Researcher: The target is a 4'-phosphopantetheinyl transferase family protein from Ferrimonas, possibly just one domain, and the binder is a nanobody.

Target: MGLAEFSAPLNTKKLKEQQRDAVKALFGELNSDGELPDTWCHTPSGQPRFLDSDWRISISHTGQFVAVALCLNTAIGVDIQLEKNNKLHQYAEYLKWPKDQLFPRWCLYEATFKATQDITPDLIKKIGEINIPSNSDPFLCLDSWALCWSPVTGVSASLVCGDSLLKPSICTNLKFRPL

Starting nanobody: QVQLVESGGGPVEAGGSLRLSCAASGRTSSIYYMAWFRQAPGKEREFLSVLRWADGKASIADSVKGRFTMSRDPAKITVYLQMNGLKPEDTAVYYCAALRSPSAPGPVIFFGSGDWGQGTQVTVSS

A model of the two together, with the target as the first chain:
């Protein structure tokens, strides 16, 4: 797993291009040994996927931050979120989520969706019932292992991977680095 | 932007069937999900069904499971709601929605995010 920050002036077009370039650069660093496929494609549902490989990939970006998560032979999902989104506060009020858990739970919801592709209405409600550890320890989230942490003040991150029978080894380098 | 036009509503007797259609136009290549909702007079909007556009997989709300099904025609960029065993309590305005994000569909399901049609009236007489 890799986390990176890039420096650039922000506007919507330039930001998306910079995020895409940062993801590619981060992937190149993760693939320095050449053991991964050279690139990924997108499924029709918009999720990144390797062709003809047992590797799984999940990608997230928010503001100047990017994340790439990789796992062999098991589903994976990653989500990072800047803690400034006013729309999410409206969701928390409707869902009756504690405001101090809004962004960790939202990241967990999105990461779980990426790992499972579960489109049912029950998923977001089930995530609302999960007890997220305050100490950033791995925990069981439904049928998967999950990790929730803050890589830098003002950013939430969640990773979901494996199944309840296999506790994955999670990378301990969970901070953003400059590109 | 996506424009949505619902059709196929109207009066129907209890126990009858209707098929609603929702045709999408505009930036339809950006559609990731389509959904059906309804709103009866004096009630909050109720989620009925969501469909993932890529493969046509659908999820149906428990309140109408077994009576309603959702499907698509990718050539016409249209979704359908087949409603069987209609009851007077199914009387409502039925709305179609489209979500232009590959993210999880919870926002459209719970908060009505996305592009919306103007609705079609279904009236079930006893």
């Amino acid at each position: 797993m890799g986390l990176a920050e890039f420096s650039a002036p922000l506007n919507t077009k330039k930001l998306k291009e910079q995020q895409r370039d940062a993801v590619k650069a981060l992937f190149g660093e993760l693939n320095s040994d050449g053991e991964l496929p050279d690139t990924w494609c997108h499924t029709p549902s918009g999720q990144p996927r390797f062709l003809d490989s047992d590797w799984r990939i999940s990608i997230s970006h928010t503001g100047q931050f990017v994340a790439v998560a990789l796992c062999l032979n098991t589903a994976i999902g990653v989500d990072i979120q800047l803690e400034k989104n006013n729309k999410l506060h409206q969701y928390a009020e409707y869902l009756k989520w504690p405001k101090d858990q809004l962004f960790p739970r939202w990241c967990l919801y999105e990461a779980t969706f990426k790992a499972t592709q579960d489109i049912t209405p029950d998923l977001i409600k089930k995530i609302g019932e999960i007890n997220i550890p305050s100490n950033s320890d791995p925990f069981l989230c439904l049928d998967s292992w999950a990790l929730c942490w803050s890589p830098v003040t003002g950013v939430s991150a969640s990773l979901v991977c494996g199944d309840s029978l296999l506790k994955p080894s999670i990378c301990t380098n969970l901070k953003f680095r400059p590109l | 932007q996506v424009q949505l036009v619902e059709s196929g509503g109207g009066p129907v007797e209890a126990g009858g069937s209707l098929r609603l259609s929702c045709a999408a136009s505009g930036r339809t290549s950006s559609i990731y999900y389509m959904a059906w909702f309804r709103q009866a007079p004096g009630k909050e909007r109720e989620f009925l069904s969501v469909l993932r556009w890529a493969d046509g997989k659908a999820s149906i709300a428990d309140s109408v499971k077994g009576r309603f099904t959702m499907s698509r025609d990718p050539a016409k960029i249209t979704v359908y709601l087949q409603m069987n065993g209609l009851k007077p309590e199914d009387t409502a305005v039925y709305y179609c929605a489209a979500l232009r994000s590959p993210s999880a569909p919870g926002p459209v399901i719970f908060f009505g995010s996305g592009d919306w049609g103007q609705g079609t009236q279904v009236t079930v007489s006893s």

Where is the site?

Modeller: Numbering each chain sequentially, it spans the target's helical Y91, Y94, Y109, E110 and F113, a loop around I119 to P121, and P44 to Q47. Every structure and binding outcome here is computed, and none is measured.

Researcher: Take binder swaps Y33R and P102Y. Y33, in CDR1, grazes target F113 and I119, while CDR3's P102 hydrogen-bonds through its backbone to target Q47. Do they compromise predicted binding?

Modeller: Yes, severely. The mutant has no reliable pose, so neither swap can be singled out.

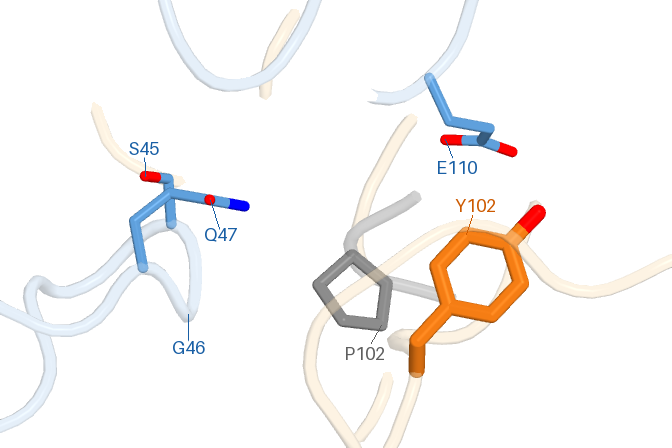
Binder P102Y overlaid on the parent's pose near target Q47 and E110, with the old side chain gray, the new orange and target residues blue. Throughout, dashed lines are the polar contacts of just the one model drawn; the text follows the consensus of the predictions, so the two can differ.

Researcher: Describe the change in predicted affinity from Y32W with P105L. Binder Y32 rests on target S45, and P105 on target F113 and I119.

Modeller: It falls sharply, with no convincing placement. Both side chains grow, and losing proline may loosen CDR3.

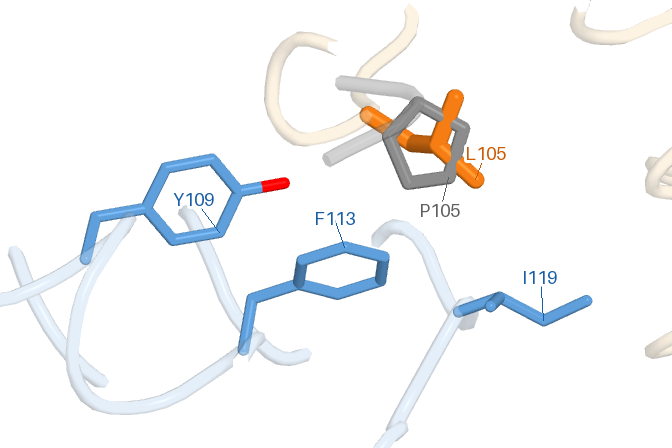
Binder P105L beside target Y109, F113 and I119.

Researcher: Say we engineer A54Q and P102V. CDR2's A54 touches target P44 and S45, and P102 has that bond to Q47. Gain, loss or no real change?

Modeller: A large predicted loss. The pose is too uncertain to reveal why.

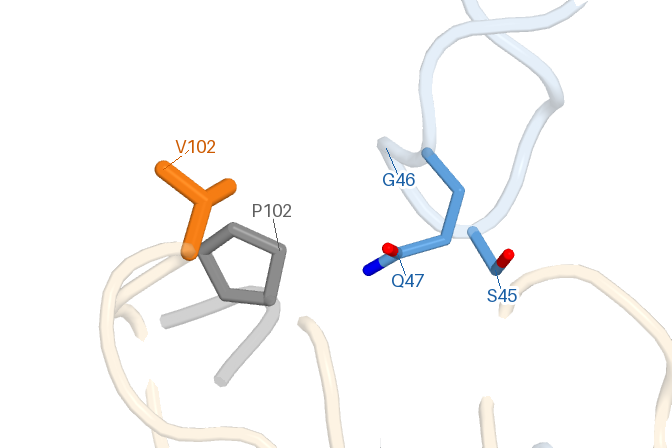
Binder P102V overlaid on the parent's pose near target S45, G46 and Q47.

Researcher: Binder P105 sits on target F113 and I119, and F110 on target Y94, P121, I124 and K125. Do P105R and F110Y compromise binding?

Modeller: Yes, heavily, in the prediction. The pose shifts: R105 forms a salt bridge with target E110, but binder Y110 has no lasting contact, and binder A104 loses target Y109 and E110. One charge pair apparently cannot repay the lost packing.

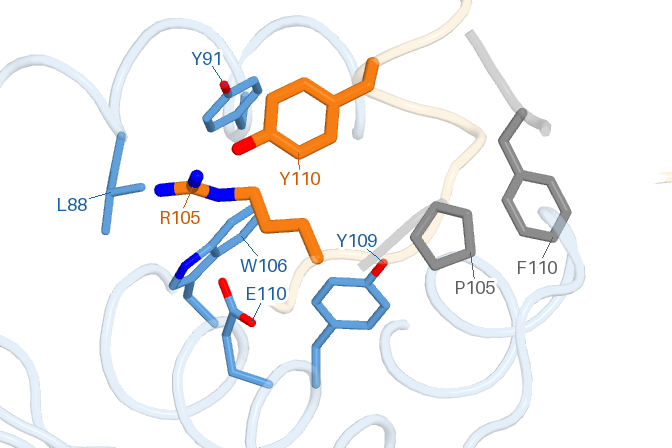
Binder P105R and F110Y near target Y91, Y109 and E110, with the parent overlaid on the new pose.

Researcher: How does predicted affinity respond to K57G with P102W? Binder K57 brushes target I119, and P102 bonds to Q47.

Modeller: It falls. W102 leans on target K114 and the Q47 bond goes, which may be the cost. G57 still only skims I119, and binder D62 approaches target D122, a like charge.

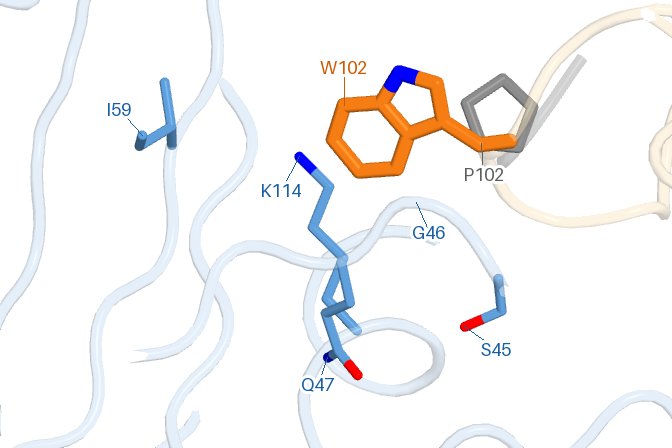
Binder P102W near target Q47 and K114.

Researcher: Suppose P102M and P105W replace the prolines contacting target Q47, F113 and I119. Gain, loss or neither?

Modeller: A large predicted loss, without a trustworthy pose. Proline restricts the backbone, so these two may hold CDR3 in shape.

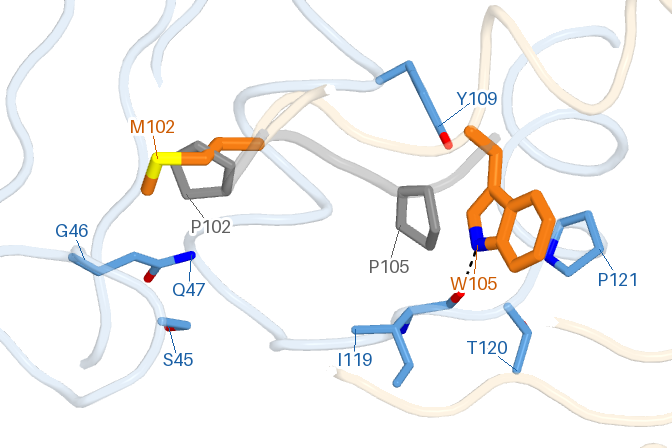
Binder P102M and P105W near target Q47, Y109 and I119.

Researcher: Binder A104 lies against target Y109 and F113, with a backbone bond to E110, while G112 has no regular partner. Do A104G and G112L compromise binding?

Modeller: No, they are a predicted improvement, and this mutant becomes the parent. G104 bonds through its backbone to target Y109, and L112 packs against target Q90 and Y91. Binder R52 also trades its side-chain bond to target Q117 for one to S45. Leucine plausibly covers unused surface while glycine lets the loop settle, though their shares are unknown.

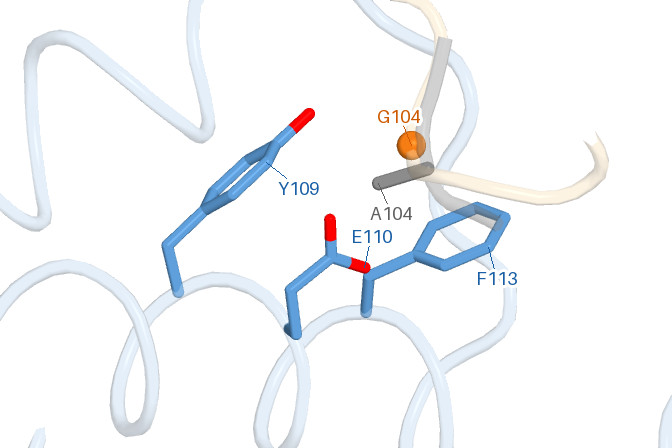
Binder A104G beside target Y109, E110 and F113.

Researcher: Describe the effect of D55M with V108A. Binder D55 touches target P44, and V108 nestles against target Y91, Y94 and L95.

Modeller: Predicted affinity falls steeply. M55 keeps P44, but A108 loses Y91, and binder R52 swings back to target Q117. Alanine probably underfills that hydrophobic patch, though D55M may contribute.

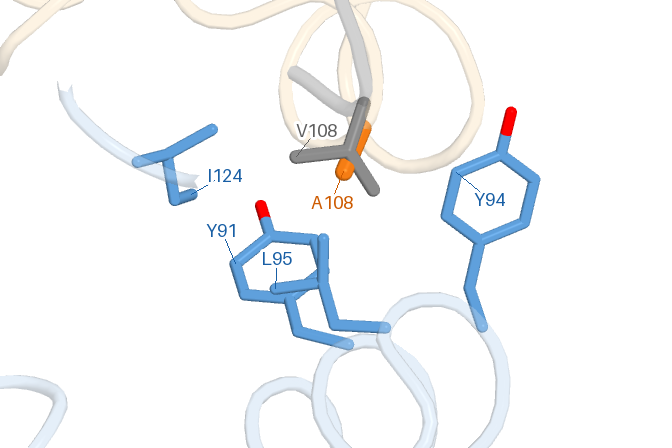
Binder V108A beside target Y91, Y94 and L95.

Researcher: Say we engineer G106S and F111L. Binder G106 hardly meets target Y109, and F111 rests on target Y94. Gain or loss?

Modeller: A predicted gain, and both carry forward. S106 makes a backbone bond to target Y109 and touches I124, while L111 retains Y94. The new contacts suggest serine helps, but it isn't tested alone.

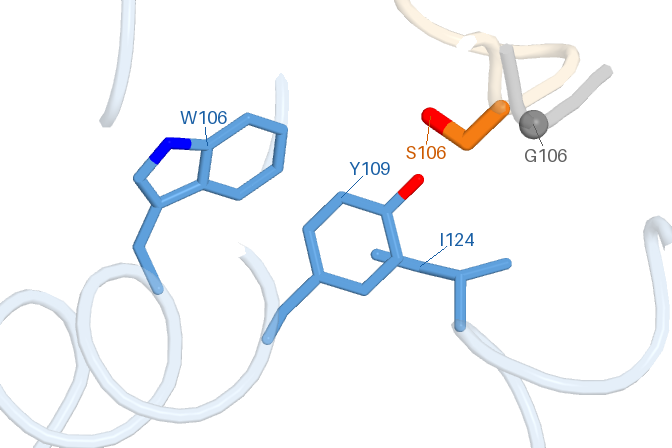
Binder G106S near target W106, Y109 and I124.

Researcher: Binder S101 has no persistent contact, and I109 now sits on target Y91 and W106. Do S101T and I109R compromise binding?

Modeller: No, predicted binding improves, giving a new parent. R109 forms a salt bridge with target E110, while T101 stays unengaged. Pairing that acid from this position is the likely benefit, although threonine could act indirectly.

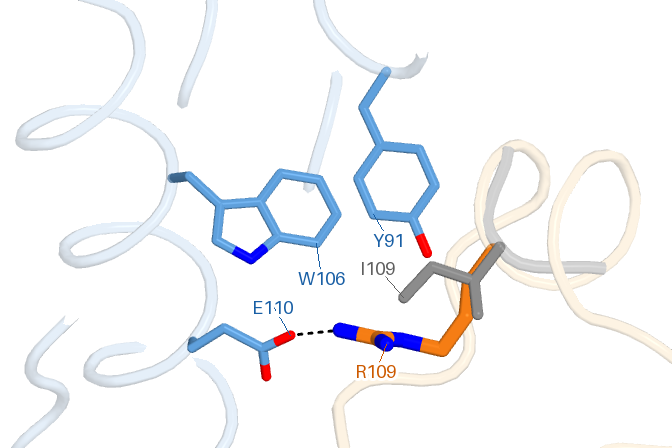
Binder I109R near target Y91, W106 and E110.

Researcher: What happens to predicted affinity with P102A and G104K? Binder P102 contacts target G46 and Q47, and G104's backbone now bonds to target E110.

Modeller: It drops sharply, and no dependable pose emerges. Lysine might crowd the turn, and another mutant lacking P102 fares poorly.

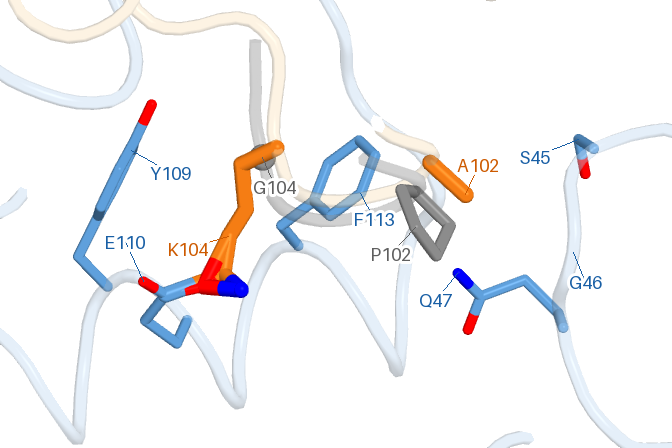
Binder P102A and G104K near target Q47, Y109 and E110.

Researcher: Say we introduce S59N and V108N. Binder S59 touches target I119 and T120, and V108 meets target Y91, Y94, L95 and W106. Gain, loss or no real change?

Modeller: A predicted loss. N108 adds a backbone bond to Y91 but gives up Y94 and L95. N59 loses I119, and binder L111 leaves Y94. A polar amide seems ill suited to this greasy patch.

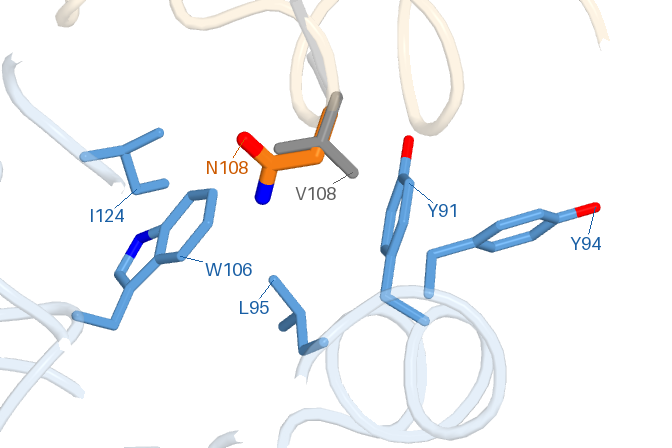
Binder V108N among target Y91, Y94, L95 and W106.

Researcher: Binder S106 contacts target Y109 and I124, and S113 hydrogen-bonds to target Y91. Do S106N and S113G compromise binding?

Modeller: No, the prediction roughly matches the parent, which stays. N106 keeps its contacts and adds a bond to Y109, while G113 loses Y91. The changes may cancel, or both may matter little.

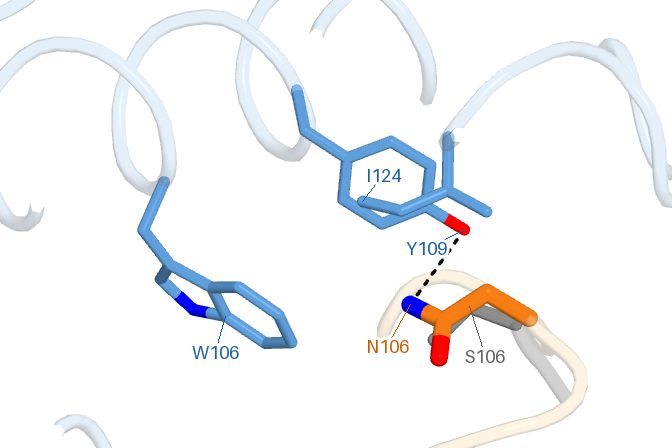
Binder S106N near target W106, Y109 and I124.

Researcher: Describe the effect of K57L with S106W. Binder K57 grazes target I119, and S106 has its backbone bond to target Y109.

Modeller: Predicted affinity falls. L57 packs against I119, but binder V50 loses it. The new tryptophan bonds to target E110 and keeps Y109 and I124 close, yet the backbone bond disappears. Its bulk may displace the loop.

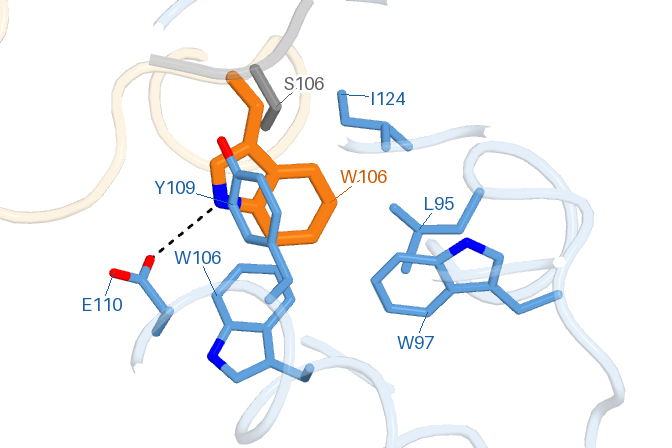
Binder S106W near target Y109, E110 and I124.

Researcher: Say we engineer Y33W and G104K, where Y33 skims target F113 and I119, and G104 bonds to target E110. Gain or loss?

Modeller: A large predicted loss, with no credible pose. Both K104 mutants behave this way, hinting at limited room, though each carries another swap.

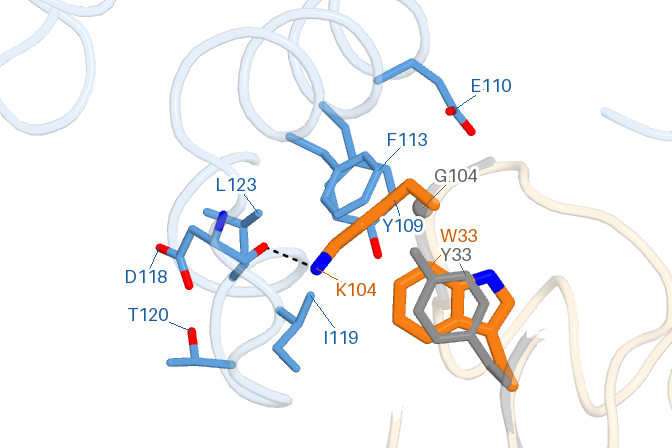
Binder Y33W and G104K near target E110, F113 and I119.

Researcher: In CDR2, V50 touches target I119, and S59 touches I119 and T120. Do V50Y and S59W compromise binding?

Modeller: Yes, predicted binding weakens. Y50 bonds to the backbone of I119, and both rings reach target P121. However, binder F47 loses P121 and A54 loses target S45, so the larger residues may simply displace existing contacts.

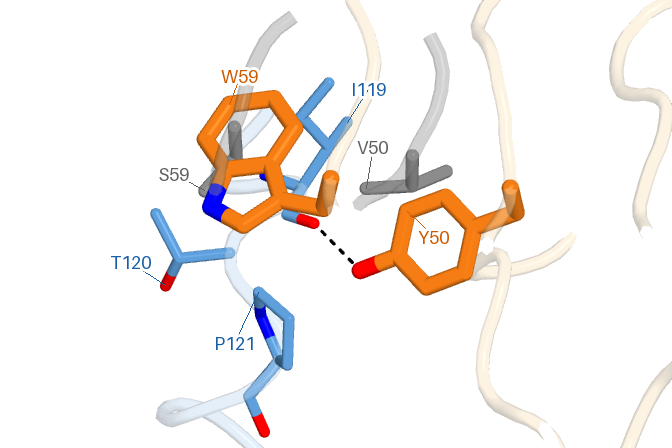
Binder V50Y and S59W beside target I119, T120 and P121.

Researcher: Which design is best overall?

Modeller: The parent carrying S101T, A104G, G106S, I109R, F111L and G112L, all in CDR3. Its modelled interface is confident, and its predicted binding far exceeds the start's.

Final nanobody: QVQLVESGGGPVEAGGSLRLSCAASGRTSSIYYMAWFRQAPGKEREFLSVLRWADGKASIADSVKGRFTMSRDPAKITVYLQMNGLKPEDTAVYYCAALRTPSGPSPVRFLLSGDWGQGTQVTVSS

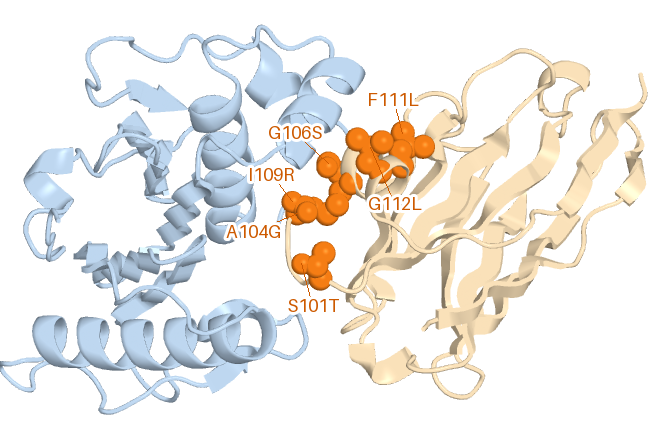
The final complex, target pale blue and binder pale orange, with changed side chains as orange spheres.

Researcher: What does this target want from a binder?

Modeller: The predictions favor hydrophobic cover for the target's Y91, Y94 and L95, supplied by binder V108, L111 and L112, and an arginine at binder 109 facing target E110. They favor prolines at binder 102 and 105, against target Q47 and F113, with glycine at 104 and a small polar residue at 106 making backbone bonds. Binder F47, V50 and S59 cover the target's I119 to P121 loop, while Y32 and A54 meet target S45.

Since swaps come in pairs, individual preferences remain inferences. The predictions argue against replacing either proline, putting lysine at binder 104, shrinking 108 or making it polar, and adding bulky aromatics at 50, 59 or 106.